The starting design is an 89-residue helical minibinder, modelled against an AMP-binding enzyme C-terminal domain-containing protein. The target sequence may represent just one domain of that protein.

Target: MEVESALVSHEGVAEAAVVPQPDETTGQAIVAFVTMEGGGDPPEEFMSELRNHVGKKIGKLARPKRFIWADDLPKTRSGKIMRRLLRDIAAGRELGDVTTLRDPTVTAQLKQKVAARQGEED

Starting design: SLSDEEKIAFLERILKKEEEAKSIRDFLGAVFIYAGLAGLDISQAAPLKRKLRADDPDVEESYRRFREDFAEKINNKIAILRRRIEAAQ

Backbone model:
Amino acid sequence: MEVESALVSHEGVAEAAVVPQPDETTGQAIVAFVTMEGGGDPPEEFMSELRNHVGKKIGKLARPKRFIWADDLPKTRSGKIMRRLLRDIAAGRELGDVTTLRDPTVTAQLKQKVAARQGEED
Amino acid sequence: SLSDEEKIAFLERILKKEEEAKSIRDFLGAVFIYAGLAGLDISQAAPLKRKLRADDPDVEESYRRFREDFAEKINNKIAILRRRIEAAQ
């Protein structure tokens, strides 16, 4: 079972995409970009609930290290989520050509959310 | 694991969201998040979510019935939790 499928199996989750992020301790960590049913950001208690949900479905090692609560995910005009772009956003890398995106403003919103999460010391 | 006080707070947020919600989807989002965290069975909301996504013409009537029934369940759960807090003193 994929981590993305486990995330979306929670009724409160609308969409999810996971990407790897380099991690000094473990080598690779899972970053989950999640949109909520009904929109907005959930309370911090929901992060633990969702992480536990993945643990029950797959196993504790599959649990994402980071959750980024998004209003929308970057998609091609055909509707496919652009995971390469999400990897770049999660890593803080410069984004390449984004003219193929269905809605280019999504990347700016996600960059702000990632920067805010990295500023949290937890 | 949430305390009984925290569960009450989440249930009360759903009741407030009922007053302020701009759409059925907005209210259901609160139900799926807060009711589940507070230990209520949220499986009754799944059929309404499916109707909403399918643009089912019956969704408004289904929503009204769900809203009334669920508000009663929320208030009953809050009463149970408050009694547990009092008994633990």

The binder's second helix lies across the target, with F32 against target E11, G12 and E37, I33 against M36, P43 and F46, Y34 against P43, and L37 against E45, F46 and E49. Binder L2, E6 and F10 gather around target E45. Binder R25 and R53 form salt bridges with target E37, while K49 forms one with E11.

All structures and outcomes here are model predictions, untested by experiment. Each step mutates the parent, meaning the best design so far, and is compared with it. Mutations are always in the binder.

## Step 1: F10I and R53Y

What happens with isoleucine in helix 1 and tyrosine in helix 3?

Result: Predicted binding is weaker, and the parent stays. F10 rested against target E45, and R53 paired with target E37. Tyrosine cannot supply that positive charge, a plausible cost, but the variant's placement is too uncertain to reveal new contacts.

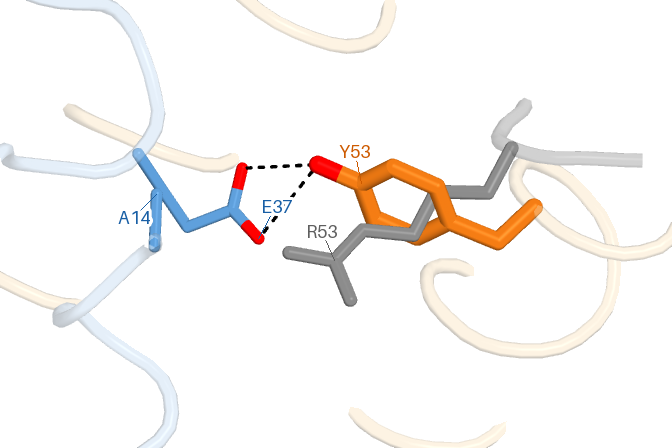
R53Y near target A14 and E37, with the old side chain gray, the new one orange and target residues blue. Each close-up shows one of several predicted models, with close polar atoms joined by dashes; the description keeps to bonds found in a majority of the models.

## Step 2: L37Y and A46V

How do larger side chains fare in helices 2 and 3?

Result: The variant is expected to be a weaker binder and is dropped. L37 sat against target E45, F46 and E49, while A46 only grazed target E11. A tyrosine ring may crowd leucine's site, though there is no reliable model of the complex to check.

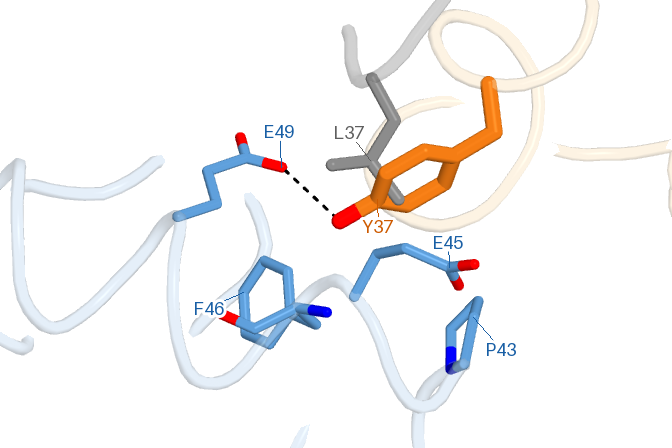
L37Y with target P43, E45, F46 and E49.

## Step 3: G36T and I78M

What comes of threonine in helix 2 and methionine in helix 4?

Result: Predicted binding is much stronger, and both mutations enter the parent. G36, lacking a side chain, made no consistent contact, whereas T36 reaches target H10 and E49. Position 78 has no lasting contact as either residue. Threonine filling unused space is the likelier explanation, although neither mutation is tried alone.

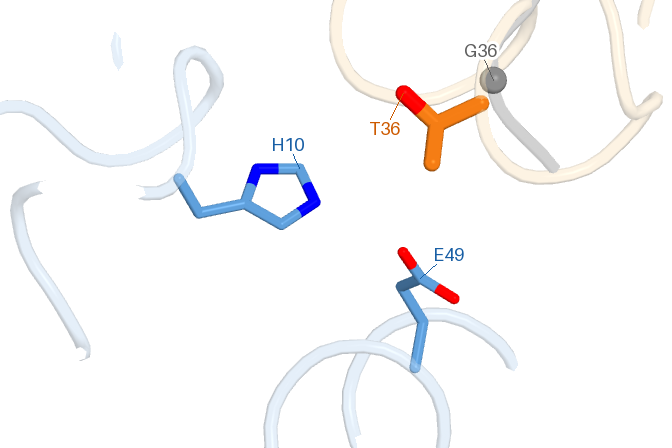
G36T beside target H10 and E49.

## Step 4: F10Y and F32L

What if one phenylalanine gains a hydroxyl and another becomes leucine?

Result: This design is expected to bind more weakly, so it is set aside. Y10 hydrogen-bonds to target E45, which F10 simply leaned on, and touches P43. L32 keeps the ring's target partners, E11, G12 and E37. Binder T36 and K49 gain contacts, while Y34 loses target P43. These mixed changes do not clearly explain the decline.

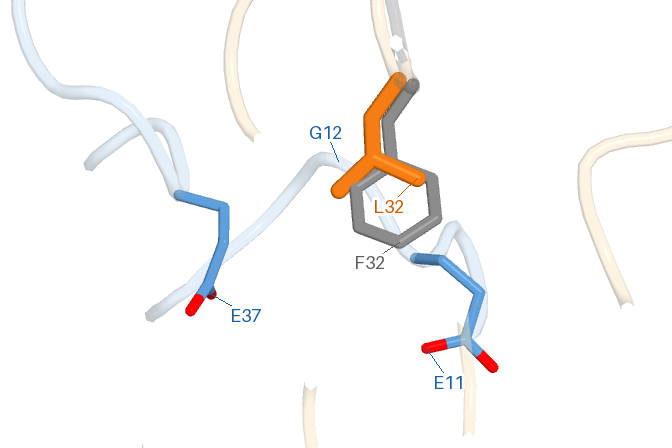
F32L with target E11, G12 and E37.

## Step 5: L2E and R53Y

How does the helix 3 tyrosine do alongside a glutamate near the N-terminus?

Result: Predicted binding is far weaker, and neither mutation is kept. The model cannot place this variant with confidence. L2 lay against target E45, where glutamate would bring like charges together, and R53Y again removes a partner for target E37. Both changes make the binder more negative opposite an acidic surface, which probably hurts.

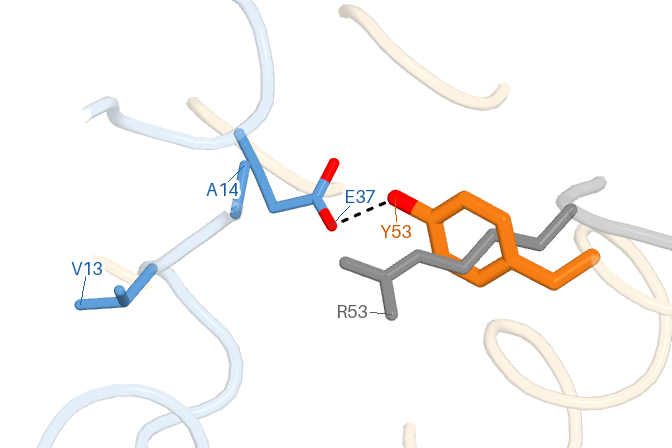
R53Y near target V13, A14 and E37.

## Step 6: I33V and L37Y

What follows from shrinking one helix 2 residue and enlarging another?

Result: A much weaker binder is expected, leaving the parent unchanged. I33 covered target M36, P42, P43 and F46, and L37 met E45 and F46. No dependable binding geometry emerges. L37Y has now featured in two declines, which casts suspicion on it without clearing valine.

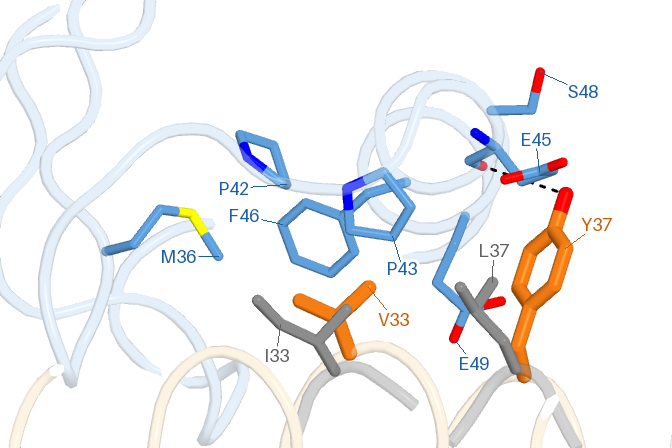
I33V and L37Y with target M36, P42, P43, E45, F46, S48 and E49.

## Step 7: F32L and R53K

What does leucine at 32 do when paired with an arginine-to-lysine swap?

Result: Predicted binding is much weaker, and the pair is discarded. F32 lay over target E11, G12 and E37, with R53 also engaging E37. The complex is now poorly defined. Since F32L allowed a defined interface in step 4, lysine may be a poor substitute for arginine's longer reach and broader charged group.

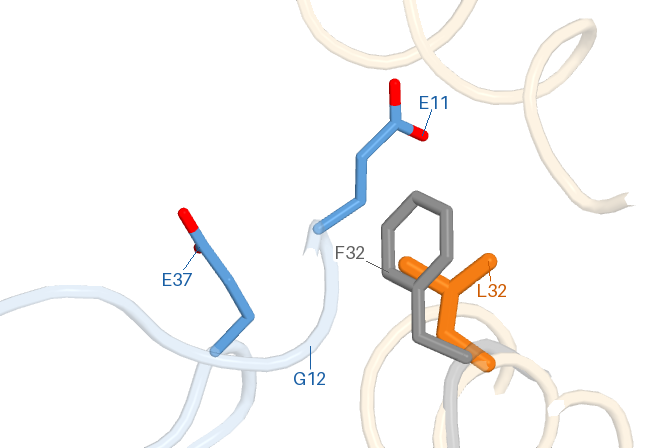
F32L beside target E11, G12 and E37.

## Step 8: G29A and I33L

How does helix 2 respond to an added methyl group and a shifted branch?

Result: The variant is expected to be a far weaker binder and is not carried forward. G29 skimmed target E37 and G38, so even alanine might crowd that loop. Leucine could also fit isoleucine's site by target P43 and F46 poorly. With no trustworthy placement, the two possibilities remain open.

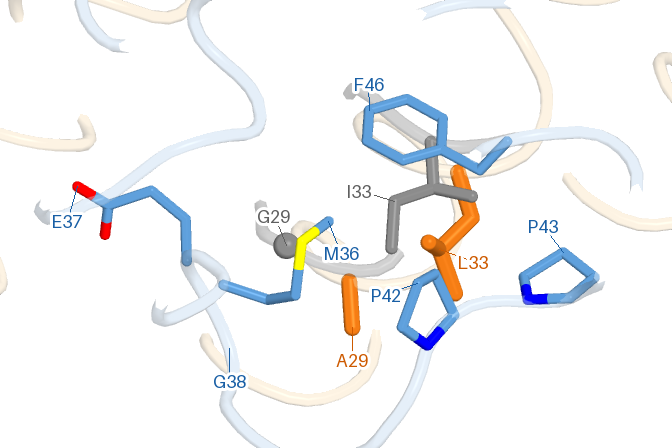
I33L and G29A with target M36, E37, G38, P42, P43 and F46.

## Step 9: D26E and K49R

What if two charged residues grow longer but keep their charges?

Result: Predicted binding is weaker, so the parent stands. Position 26 brushes target G38 either way. K49 made both a salt bridge and a backbone hydrogen bond with target E11. R49 still touches E11, but pairs with E37 and bonds to the backbone of V13. Lysine's original arrangement may fit this loop better.

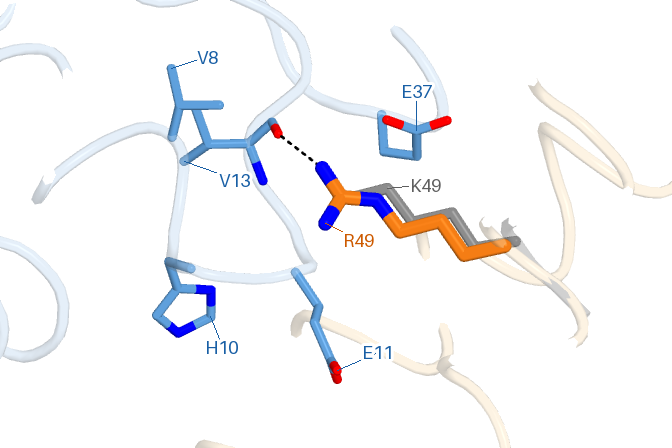
K49R among target V8, H10, E11, V13 and E37.

## Step 10: Y34F and T36A

What is the effect of removing two hydroxyl groups from helix 2?

Result: This pair is expected to make a much weaker binder and is dropped. Y34 rested on target P43, and T36 on H10 and E49. The variant has no well-defined position on the target. Alanine gives up much of the bulk added in step 3, a plausible cause, though Y34F may contribute.

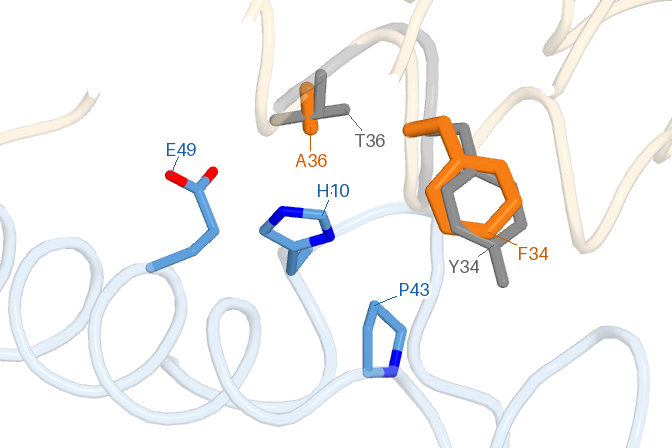
T36A and Y34F with target H10, P43 and E49.

## Step 11: R25K and I33K

How do two lysines fare in helix 2?

Result: Predicted binding is far weaker, and the parent is retained. K25 touches target G38 in place of arginine's salt bridge with E37. K33 leaves target M36, P43 and F46 for G40, D41 and P42, and hydrogen-bonds to the backbone of G39. Binder F10 gains target P43, and T36 trades packing against E49 for a hydrogen bond. These additions apparently cannot repay the lost nonpolar contacts and charge pair.

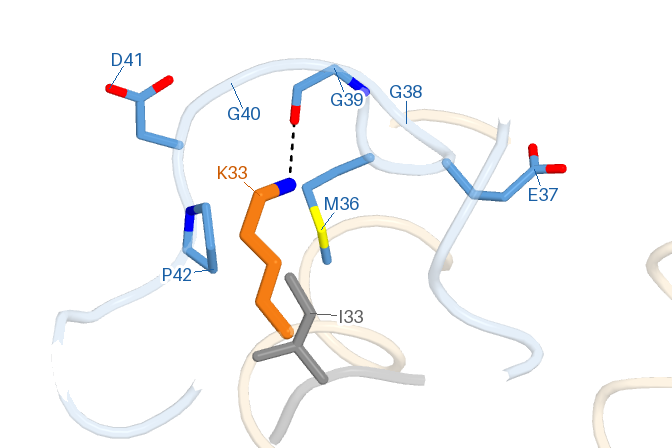
I33K with target M36, E37, G38, G39, G40, D41 and P42.

## Step 12: R25P and F32R

What happens when helix 2 takes a proline and an arginine?

Result: The design is expected to bind much more weakly and is rejected. No convincing complex is predicted. Proline cannot make R25's salt bridge to target E37 and restricts the backbone. Arginine might seem suited to target E11 and E37, but it replaces a flat ring lying over G12. Either change could be responsible.

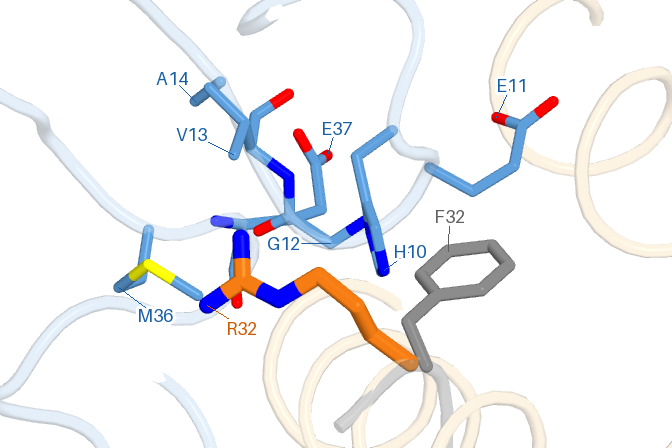
F32R laid onto the parent's pose, with target H10, E11, G12, V13, A14, M36 and E37.

## Step 13: Y34T and K49S

What comes of small polar residues in helices 2 and 3?

Result: Predicted binding is much weaker, so neither is adopted. Threonine offers less surface than Y34 did to target P43, and serine has neither the length nor the charge of K49 for gripping target E11. The new contacts are uncertain, but both losses could matter.

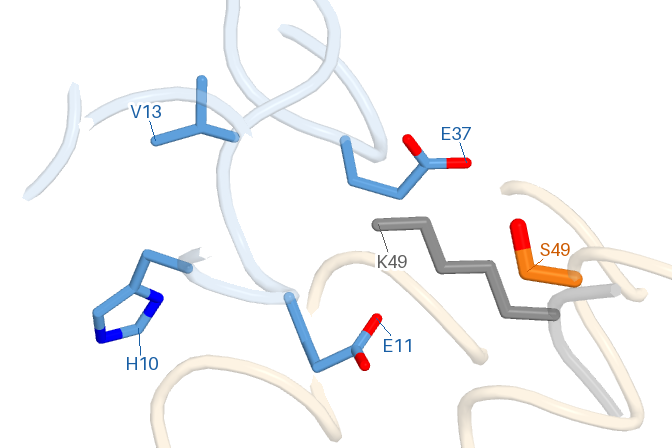
K49S laid onto the parent's pose, with target H10, E11, V13 and E37.

## Step 14: L2I and I33V

How does valine at 33 do alongside isoleucine near the N-terminus?

Result: This variant is expected to be a stronger binder and becomes the parent. I2 touches target E45 more lightly than L2 did. V33 keeps target P43 and F46 while giving up M36 and P42. Reduced contact does not itself explain the gain, but valine's acceptability here points toward L37Y as the problem in step 6.

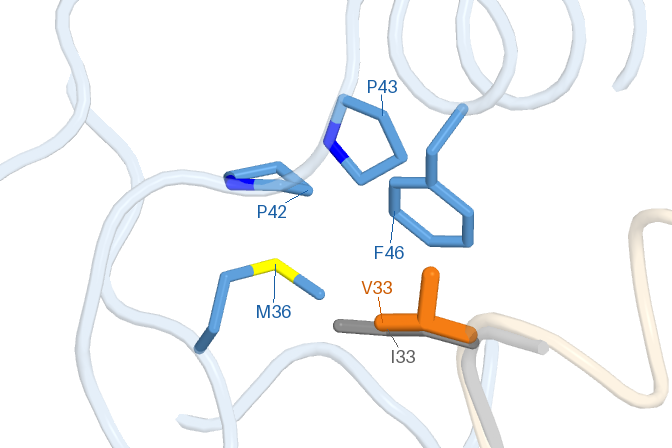
I33V with target M36, P42, P43 and F46.

## Step 15: L37H and I42K

What if polar residues replace nonpolar ones in helix 2 and the following loop?

Result: Predicted binding is far weaker, and the parent stays. L37 lay against target E45 and F46, and I42 against E11. The model finds no reliable arrangement for the variant. Histidine, like tyrosine, may be the wrong shape for leucine's site, although I42K could share the blame.

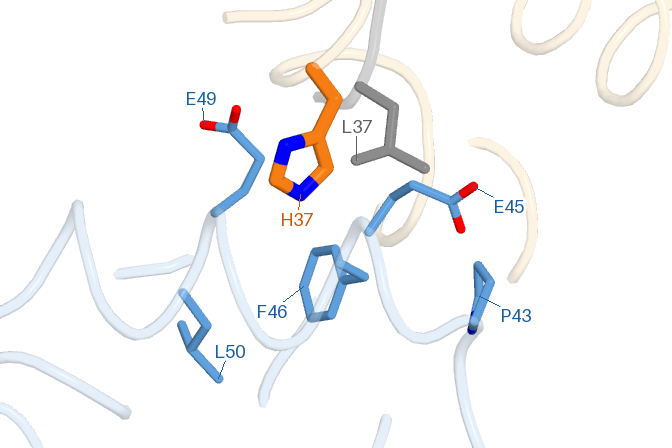
L37H laid onto the parent's pose, with target P43, E45, F46, E49 and L50.

## Step 16: F10Y and F32I

How does tyrosine at 10 fare with isoleucine at 32?

Result: A weaker binder is expected, and both mutations are dropped. Y10 again touches target P43 and hydrogen-bonds to E45. I32 keeps target E11 and G12 but loses E37. Binder R25 also loses target G38, and T36 stops packing against H10. The ring at 32 may matter, but F10Y, shared with step 4, could explain both declines.

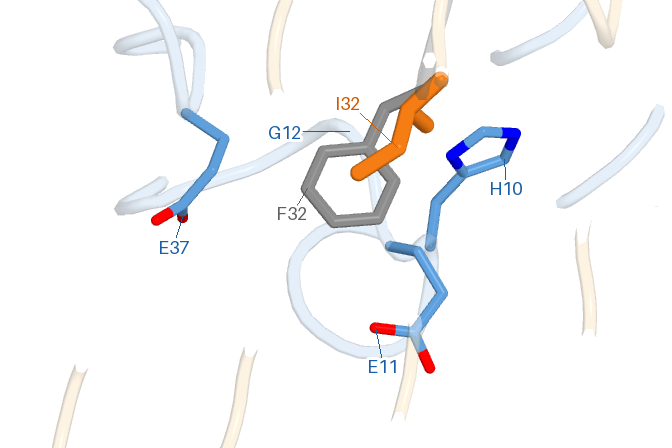
F32I with target H10, E11, G12 and E37.

## Step 17: T36V and K49F

What is the effect of two nonpolar replacements in helices 2 and 3?

Result: Predicted binding is much weaker, leaving the parent in place. In that parent, T36 hydrogen-bonds to target H10, and K49 forms salt bridges with both E11 and E37. Neither new side chain can make those interactions, which may be why the variant cannot be placed reliably.

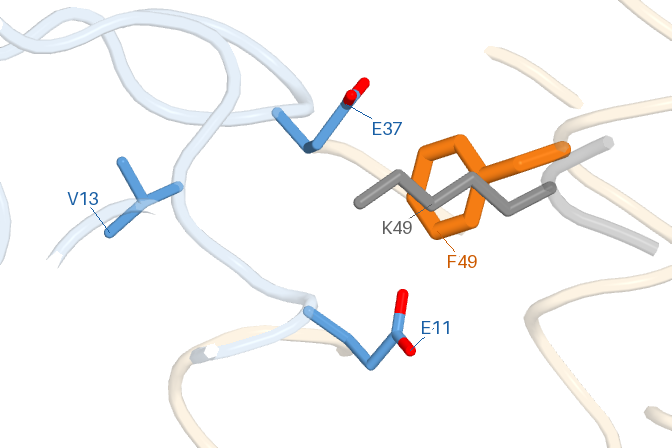
K49F laid onto the parent's pose, with target E11, V13 and E37.

## Step 18: E6R and E18R

What happens when two charges in helix 1 are reversed?

Result: The variant is expected to be a stronger binder, and both mutations are kept. E6 sat near the like charge of target E45, whereas R6 rests against it and forms a salt bridge. Position 18 makes no persistent contact either way. Binder F10 and L37 gain target P43, and R25 shifts its packing from G38 to E37, while F32 loses E37 and T36 loses H10. Turning repulsion into attraction is the likeliest benefit, though R18 may help through overall charge.

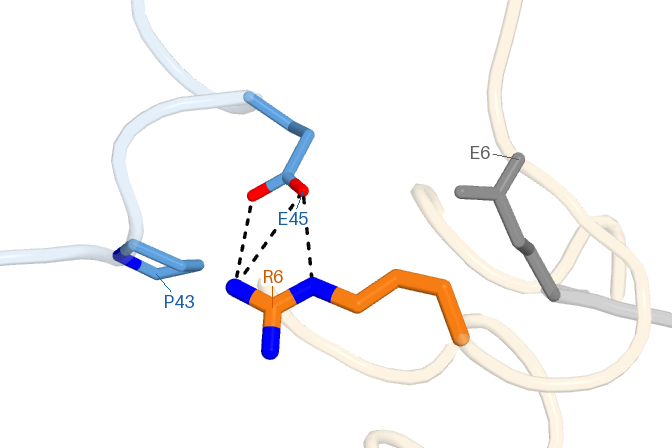
E6R beside target P43 and E45.

## What the target wants

The best design carries L2I, E6R, E18R, I33V, G36T and I78M. Its interface is confidently modelled, and its predicted binding is much stronger than that of the start.

Final design: SISDERKIAFLERILKKREEAKSIRDFLGAVFVYATLAGLDISQAAPLKRKLRADDPDVEESYRRFREDFAEKINNKMAILRRRIEAAQ

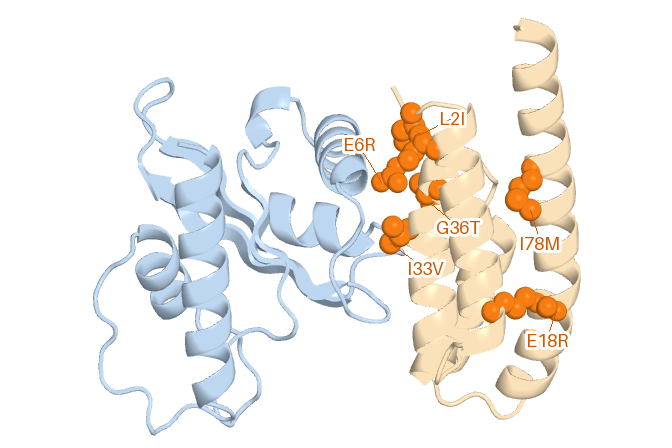
The final complex, with the target pale blue, the binder pale orange and side chains that differ from the start as orange spheres.

The predictions favor a compact, mostly nonpolar center on helix 2. Binder V33 and L37 cover target P43 and F46, Y34 adds a ring against P43, F32 lies over E11 and G12, and T36 reaches E49. Nearby, binder I2 and F10 rest against target E45.

Around that center, they favor positive side chains facing the target's glutamates: R6 for E45, R25 for E37, and K49 for E11 and E37. R53 also seems worth keeping, since every variant replacing it fares worse, although its early salt bridge is not among the final contacts.

Because the mutations come in pairs, individual preferences remain inferences. The predictions argue against acidic residues near target E45, rings at binder position 37, lysine at 33, replacing the phenylalanines at 10 and 32, and stripping the hydroxyl from T36 or the charge from K49. Even swaps between lysine and arginine accompany weaker predicted binding, so shape and reach appear to matter along with charge.